# Mutating a nanobody against the Ribonuclease 3 DRBM domain

The target is the DRBM domain of Ribonuclease 3 from Rhodobacter capsulatus: DPKTALQEWAQARGLPPPRYETLGRDGPDHAPQFRIAVVLASGETEEAQAGSKRNAEQAAAKALLERLER

The starting binder is a nanobody, numbered sequentially along its chain: QVQLQESGGGLVQPGGSLRLSCAASGSISSFHFLGWYRQPPGKQREWVATITRAGETYYADSVKGRFAISRDNAKNTVYLQMNDLKPEDTAVYYCNANSVLRQSWGQGTQVTVSS

Structure prediction before any mutation:
């Protein structure tokens, strides 16, 4: 689970848990698209979009973790 | 761009206390993280404490029980109360404000703990 992995990445470095923010919601009510961003206390961020807040958060966390592990 | 200015550093004996302040030039209410970091002599900057927008507080293990972070949104100010200070707390302390879209750092204030 990318959110758990990102939280563990932060914890291993003594940082607080990542924070997620909804940037916006688009699309019709029956097919919404949520834009979500994640930020670490150290300043790194990523964003993603998905049909639910949970899926968008997972996608943002995955993208950020992939950048951090390069 | 919010500007941050630390104050309250100085020379203190082991076991003493100091209170650091970080004044912001604008609103701090929208930042996800407000925090304190420190850079000991010859070392990399390290995280000390964070307070979230919701008021949750987090501390590095080395300072838990001795330091307390707080905020006053009306005054756009973040505080770090430092108690039971030890020589290893000697460092330049930096205030940081962080959100999805922006990050700001202060210029730092020196804290020296020495006999």
């Amino acid at each position: 689970d990318p959110k758990t992995a990102l939280q563990e990445w932060a914890q291993a470095r003594g940082l607080p848990p990542p924070r997620y923010e909804t940037l916006g919601r688009d699309g019709p009510d029956h097919a919404p698209q949520f834009r979500i961003a994640v930020v670490l206390a150290s300043g790194e961020t990523e964003e993603a979009q998905a049909g639910s807040k949970r899926n968008a958060e997972q996608a943002a966390a995955k993208a950020l973790l992939e950048r951090l592990e390069r | 761009q919010v500007q941050l200015q630390e104050s309250g550093g100085g020379l203190v004996q082991p076991g003493g206390s100091l209170r650091l302040s970080c004044a912001a030039s604008g609103s701090i209410s929208s930042f996800h993280f407000l925090g304190w970091y420190r850079q000991p002599p010859g070392k990399q900057r390290e995280w000390v404490a964070t307070i979230t927008r919701a008021g949750e507080t987090y501390y590095a293990d080395s300072v838990k029980g001795r330091f307390a972070i707080s905020r006053d949104n009306a005054k756009n100010t973040v505080y770090l109360q430092m108690n039971d200070l030890k020589p290893e707390d000697t460092a330049v302390y930096y205030c940081n404000a962080n959100s999805v879209l922006r990050q700001s750092w202060g210029q730092g204030t020196q804290v020296t703990v020495s006999s």

All the structures and outcomes here come from computation, and none has been measured in an experiment.

1. What happens when the binder takes Y58V and N98D together? Predicted binding is much weaker. In the starting design, our first parent, Y58 in CDR2 rests against target P16 and P17, while N98 in CDR3 hydrogen-bonds to the backbone of target L40 and A41. The mutant has no reliable placement on the target. Losing the aromatic ring could be responsible, as could adding a charge beside backbone carbonyls.

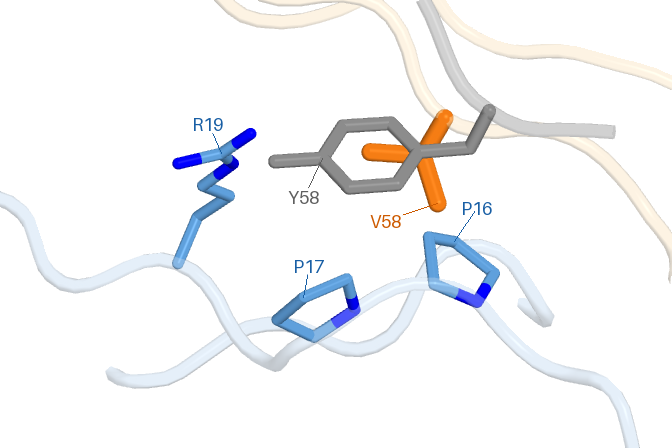
Y58V near target P16, P17 and R19, with the old side chain in gray, the new one in orange and target residues in blue. These views use one predicted model apiece and draw its polar contacts as dashes; the text goes by what most predictions agree on, which may be fewer bonds.

2. How does the binder fare with E56Q and S99N? It comes out behind in the prediction. The parent's E56, in CDR2, forms a salt bridge with target R19, whereas S99 in CDR3 only grazes target V39 and T45. Glutamine keeps glutamate's shape but drops its charge, a plausible cost. With two mutations and no dependable pose, though, the cause stays open.

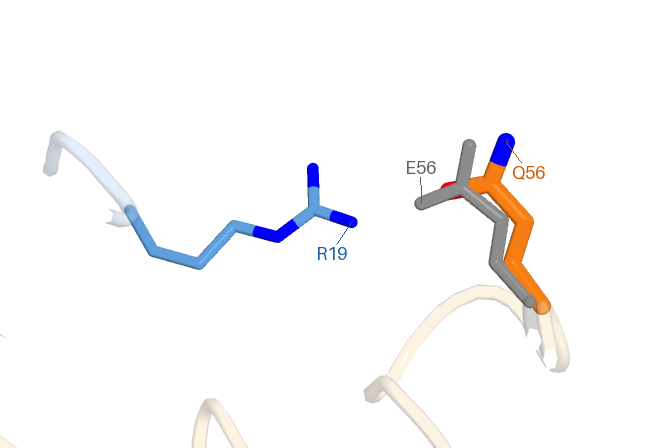
E56Q beside target R19, with the mutant laid onto the parent's pose.

3. What about H32Q, F33L and N96V? The modelled interaction gets weaker. In the binder's CDR1, H32 lies against target R19, E21 and V39 and hydrogen-bonds to E21, and F33 nestles among target P16, R19, V39, L40 and A41. Binder N96 just brushes target A41. The mutant's position is uncertain, and removing two well-connected rings at once may be why.

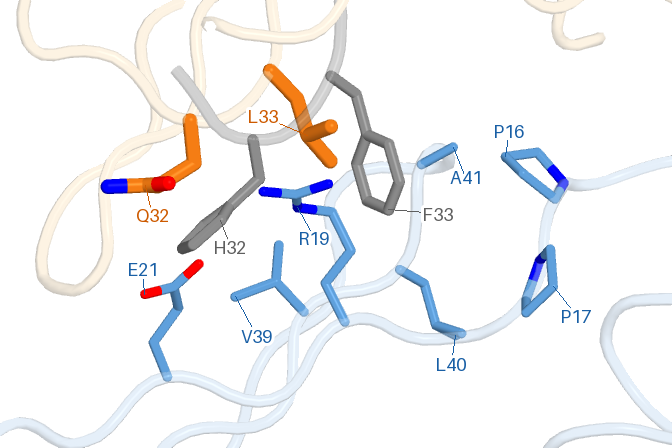
F33L and H32Q among target P16, R19, E21, V39, L40 and A41.

4. What does reversing a charge in CDR2 with R53D do? Predicted binding is stronger, and this mutant becomes the parent. The binder's arginine has no lasting contact, but aspartate forms a salt bridge with target R19, the likely source of the gain. Other contacts shift too: binder T52 reaches target P16, V100 reaches target E21, Y58 trades target P17 for L15, and N98 loses its hydrogen bond to target L40.

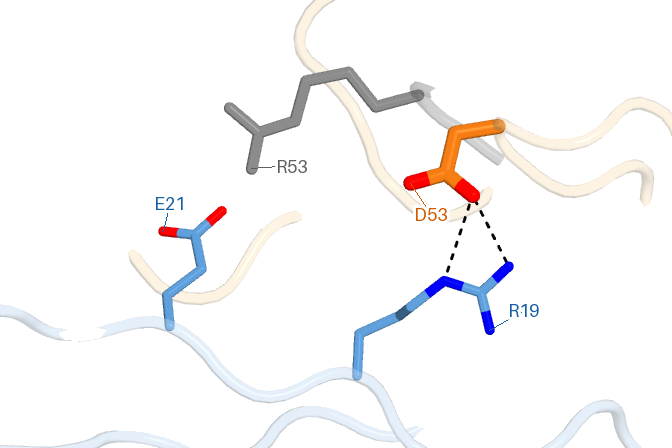
R53D with target R19 and E21.

5. How does N98I play out in CDR3? It comes out ahead in the prediction and is carried forward. The binder's asparagine hydrogen-bonds to the backbone of target A41, while isoleucine sits against that same alanine. A buried polar group has to give up its bonds to water, so a snug nonpolar contact may be the better bargain at this small hydrophobic spot.

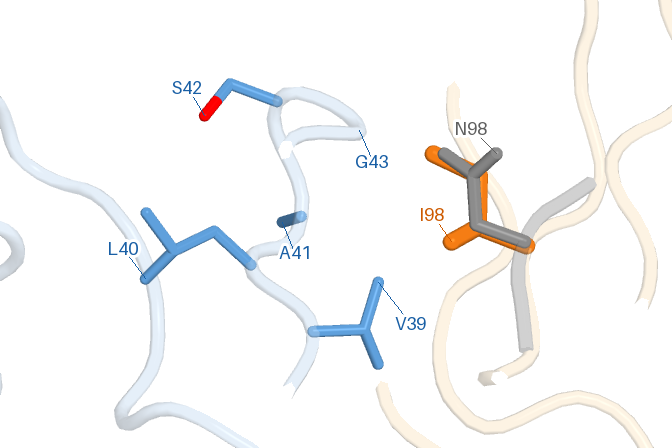
N98I next to target V39, L40, A41, S42 and G43.

6. And V100L, which adds one carbon in CDR3? The mutant is far less likely to bind, by the model. Binder V100 touches E21, A37 and V39 on the target's strands. Leucine keeps the first two and reaches target L23, but leaves V39. Both side chains are hydrophobic, which suggests that shape matters here and that the short, branched valine fits more closely.

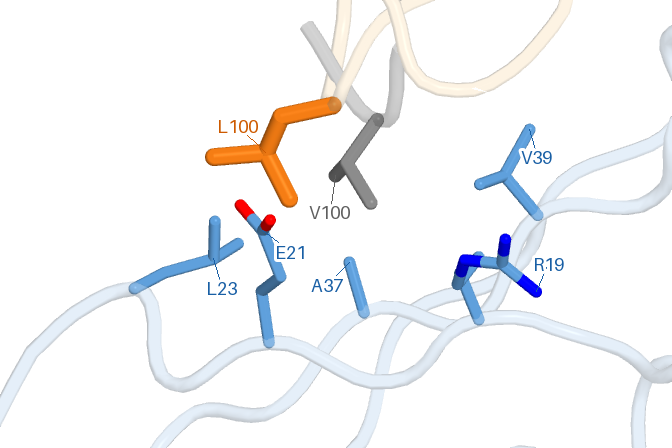
V100L against target R19, E21, L23, A37 and V39.

7. Where do S30R, L101H and R102E take the design? The modelled interaction gets stronger, and all three enter the parent. In the binder's CDR3, L101 leans on target L23, whereas H101 hydrogen-bonds to target E21. Binder positions 30, in CDR1, and 102, in CDR3, make no consistent contact before or after. The new bond is a tempting explanation, but this mutant cannot apportion the credit.

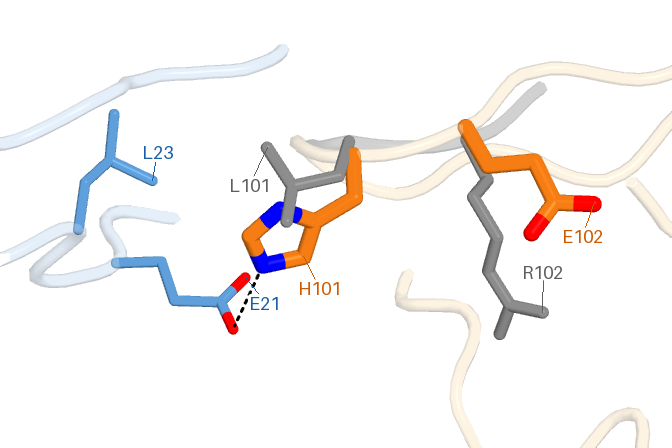
L101H and R102E, with target E21 and L23.

8. What follows from D53N and Y58R in CDR2? Predicted binding is much weaker. Binder R58 preserves the tyrosine's contacts with target L15 and P16 and adds a hydrogen bond to the L15 backbone, and binder I98 picks up target G43. However, N53 only skims target R19, and the salt bridges from both binder 53 and E56 vanish. Making this loop more positive beside an arginine probably outweighs the additions.

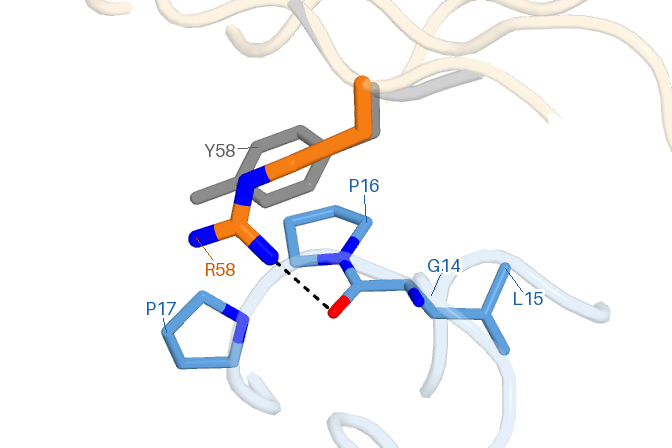
Y58R alongside target G14, L15, P16 and P17.

9. How do H32Y, D53R and H101L work as a set? They put the binder far behind in the prediction. Binder Y32 retains the histidine's hydrogen bond to target E21 and covers more surface, including target V39, while L101 gives up its own bond to E21. Binder R53 places a positive charge near target R19, and the E56 salt bridge goes too. Repulsion is the leading suspect, since the opposite swap helped on its own in mutant 4.

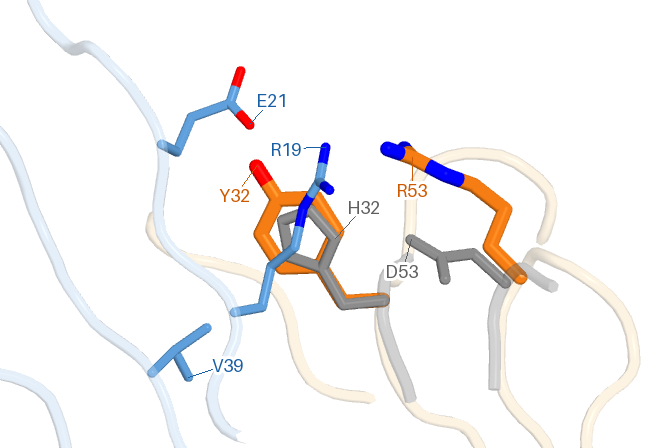
H32Y and D53R near target R19, E21 and V39.

10. What is the effect of T50I with Q103N? The mutant is more likely to bind, by the model, and takes over as parent. In CDR2, binder T50 touches target P16, while I50 spans both P16 and A41, a nonpolar pair that should suit it. In CDR3, the shorter N103 loses the glutamine's hydrogen bond to the backbone of target G43. Binder T52 gains a hydrogen bond to target R19 and D53 settles against that arginine, while H101 lets go of target E21. Closer CDR2 packing may explain the gain, though neither mutation is tested alone.

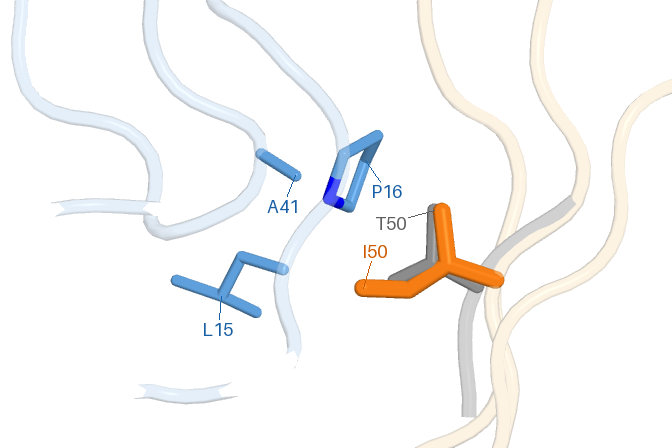
T50I with target L15, P16 and A41.

11. What do F33Q and Y58S do to this parent? The modelled interaction gets much weaker. Binder F33 occupies the patch formed by target P16, R19, V39, L40 and A41, and Y58 covers target L15 and P16. With both rings replaced by smaller polar side chains, no trustworthy pose emerges, presumably because too much hydrophobic contact is gone.

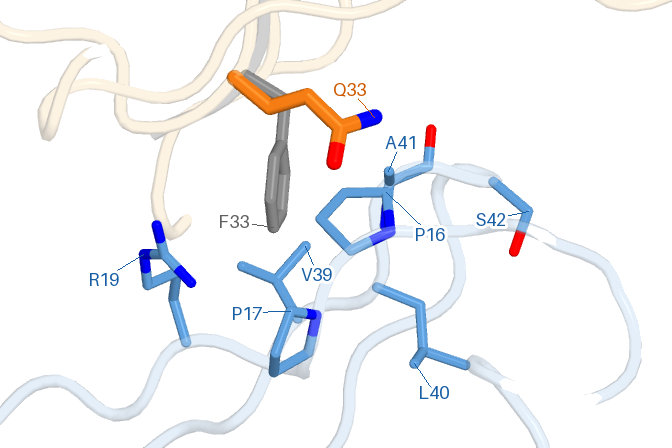
F33Q among target P16, R19, V39, L40 and A41, with the mutant laid onto the parent's pose.

12. How about F33M on its own? It comes out far behind in the prediction. Methionine touches the same target residues as phenylalanine, yet binder I50 loses target A41, and D53 no longer lies against target R19. A flexible chain may reach the same neighbors without supporting the surrounding interface as a flat, rigid ring does.

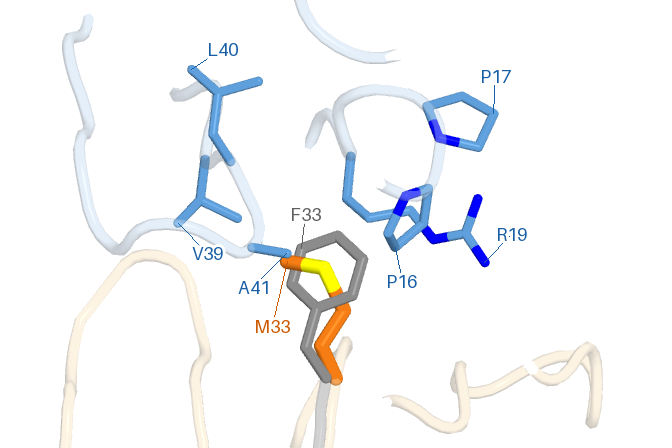
F33M surrounded by target P16, R19, V39, L40 and A41.

13. And a larger ring at that position, F33W? Predicted binding is weaker, though the drop is smaller than with methionine. Tryptophan also keeps the phenylalanine's partners, but binder I50 parts from target A41, and T52 loses both target P16 and its hydrogen bond to target R19. The extra bulk may nudge CDR2 away, suggesting a site sized for phenylalanine.

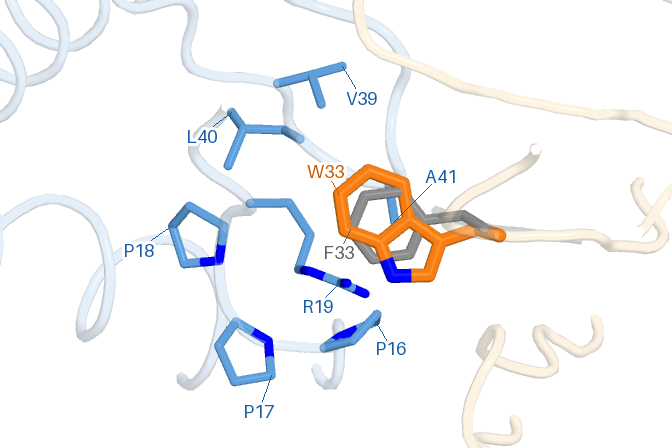
F33W surrounded by target P16, R19, V39, L40 and A41.

14. What does S99P do in CDR3? It leaves the binder far less likely to bind, by the model. Serine and proline both make only glancing contact with target V39, so local contacts do not explain it. The losses are at target R19, which gives up its hydrogen bond with binder T52, its packing with D53 and its salt bridge with E56. Proline restricts the backbone and may shift how the whole nanobody sits.

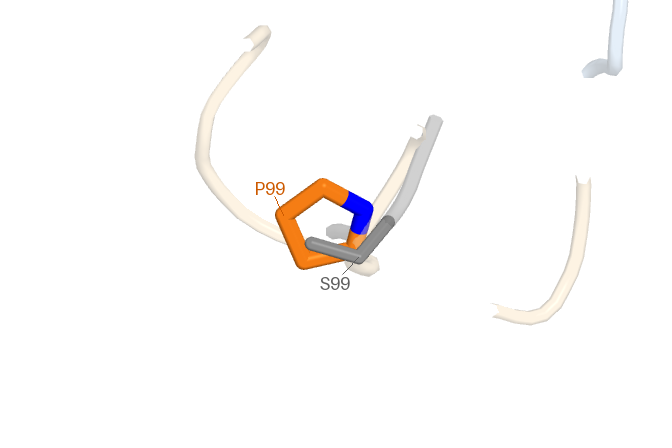
S99P, with no target residue close enough to be drawn.

15. How does the combination of H32Y, Y58L and H101T compare? The modelled interaction gets weaker. Binder Y32 again keeps the hydrogen bond to target E21 and extends to target V39. Binder L58 holds target P16 but misses L15, T101 loses the histidine's faint contact with target E21 and L23, and I50 slips off target A41. The thinner packing around CDR2 could be the cost, but the three effects are entangled.

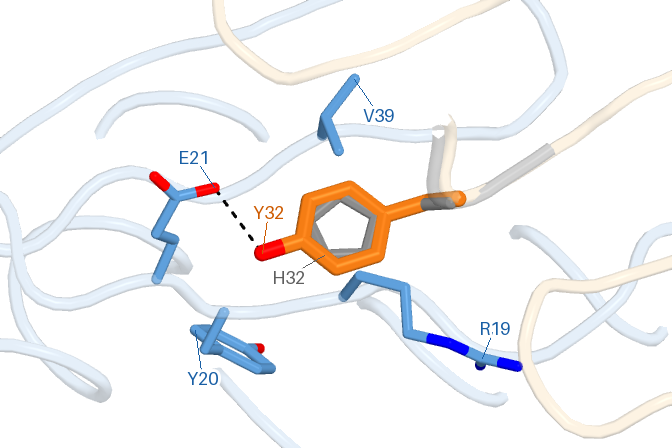
H32Y beside target R19, Y20, E21 and V39.

16. What comes of T52W in CDR2? Predicted binding is much weaker. The binder's threonine touches target P16 and hydrogen-bonds to target R19. Tryptophan spreads over target P16, P17 and R19, but that hydrogen bond disappears, along with the salt bridge from binder E56. The large ring seems to crowd the polar network around the arginine, and its added surface does not compensate.

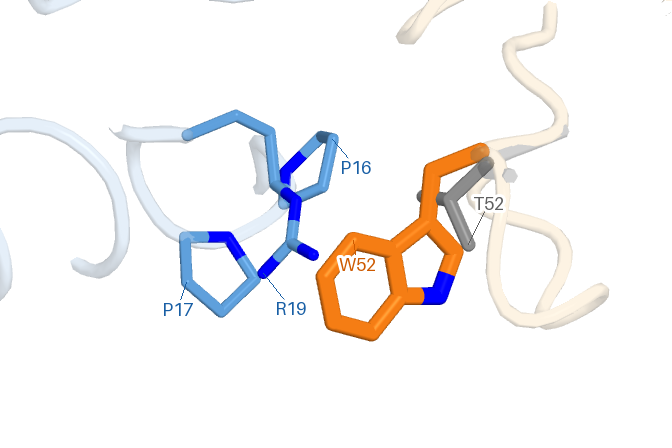
T52W against target P16, P17 and R19.

17. What does Y58I do by itself? The mutant comes out behind in the prediction. Binder Y58 covers target L15 and P16, but isoleucine reaches only P16, and binder I50 loses target A41. The same losses accompany leucine in mutant 15. This suggests that a shorter aliphatic side chain cannot match the tyrosine's broad face against this loop.

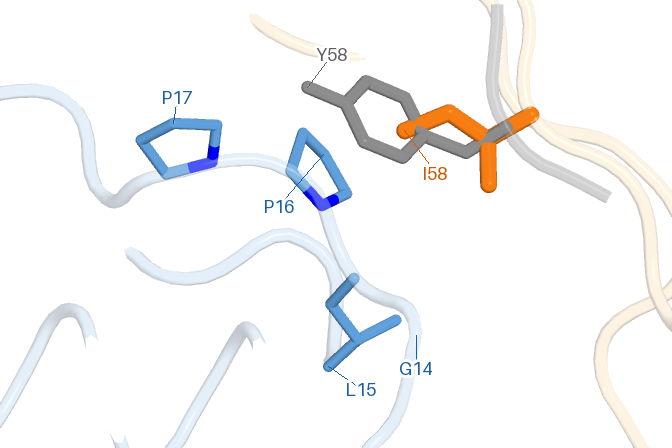
Y58I alongside target G14, L15, P16 and P17.

18. What happens with H101L alone? Predicted binding is essentially unchanged, and the parent stays. Binder H101 now only grazes target E21 and L23, and leucine only grazes L23. In this parent the position appears peripheral, which is a reason for caution in crediting the histidine for the gain in mutant 7.

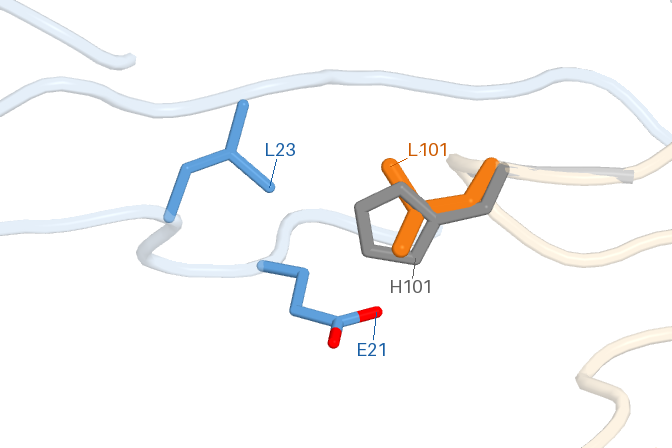
H101L near target E21 and L23.

The best design overall is mutant 10, which carries S30R, T50I, R53D, N98I, L101H, R102E and Q103N. It comes out far ahead of the starting nanobody in the prediction, and its modelled interface is a confident one.

Its sequence is: QVQLQESGGGLVQPGGSLRLSCAASGSISRFHFLGWYRQPPGKQREWVAIITDAGETYYADSVKGRFAISRDNAKNTVYLQMNDLKPEDTAVYYCNAISVHENSWGQGTQVTVSS

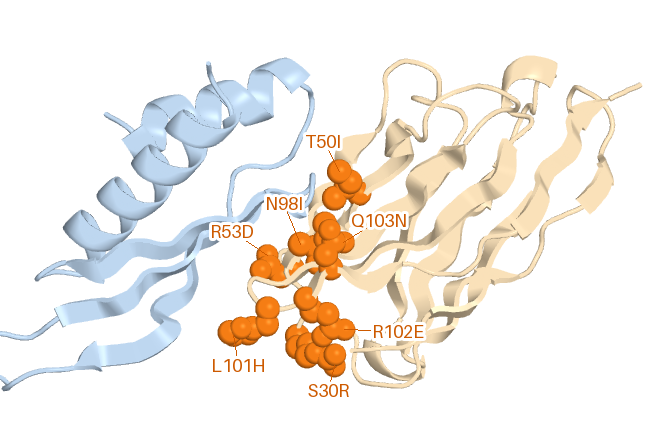
The final complex, with the target in pale blue, the binder in pale orange and side chains that differ from the start as orange spheres.

So what does this target want from a binder? The predictions favor a closely fitted hydrophobic center. Binder F33 sits among target P16, V39, L40 and A41, and neither methionine nor tryptophan matches it. Isoleucine is favored at binder 98 against target A41, and probably at 50, between target P16 and A41. Compact V100 suits target A37 and V39, and aromatic Y58 suits target L15 and P16.

Beside that center, the predictions favor acidic and small polar side chains around target R19: D53 and E56 for salt bridges, and T52 for a hydrogen bond. Binder H32 hydrogen-bonds to target E21, though it is never changed alone. Two unmutated framework residues complete the interface, with Y37 bonding to the backbone of target A41 and W47 resting on target G14 and L15. Binder 101 accepts histidine or leucine about equally.

The changes to avoid, by the model, are removing negative charge or adding positive charge near target R19, extra bulk at binder 33, 52 or 100, a shorter aliphatic side chain at 58, and proline at 99. Touching more of the target is not enough, especially when it disturbs the network around R19.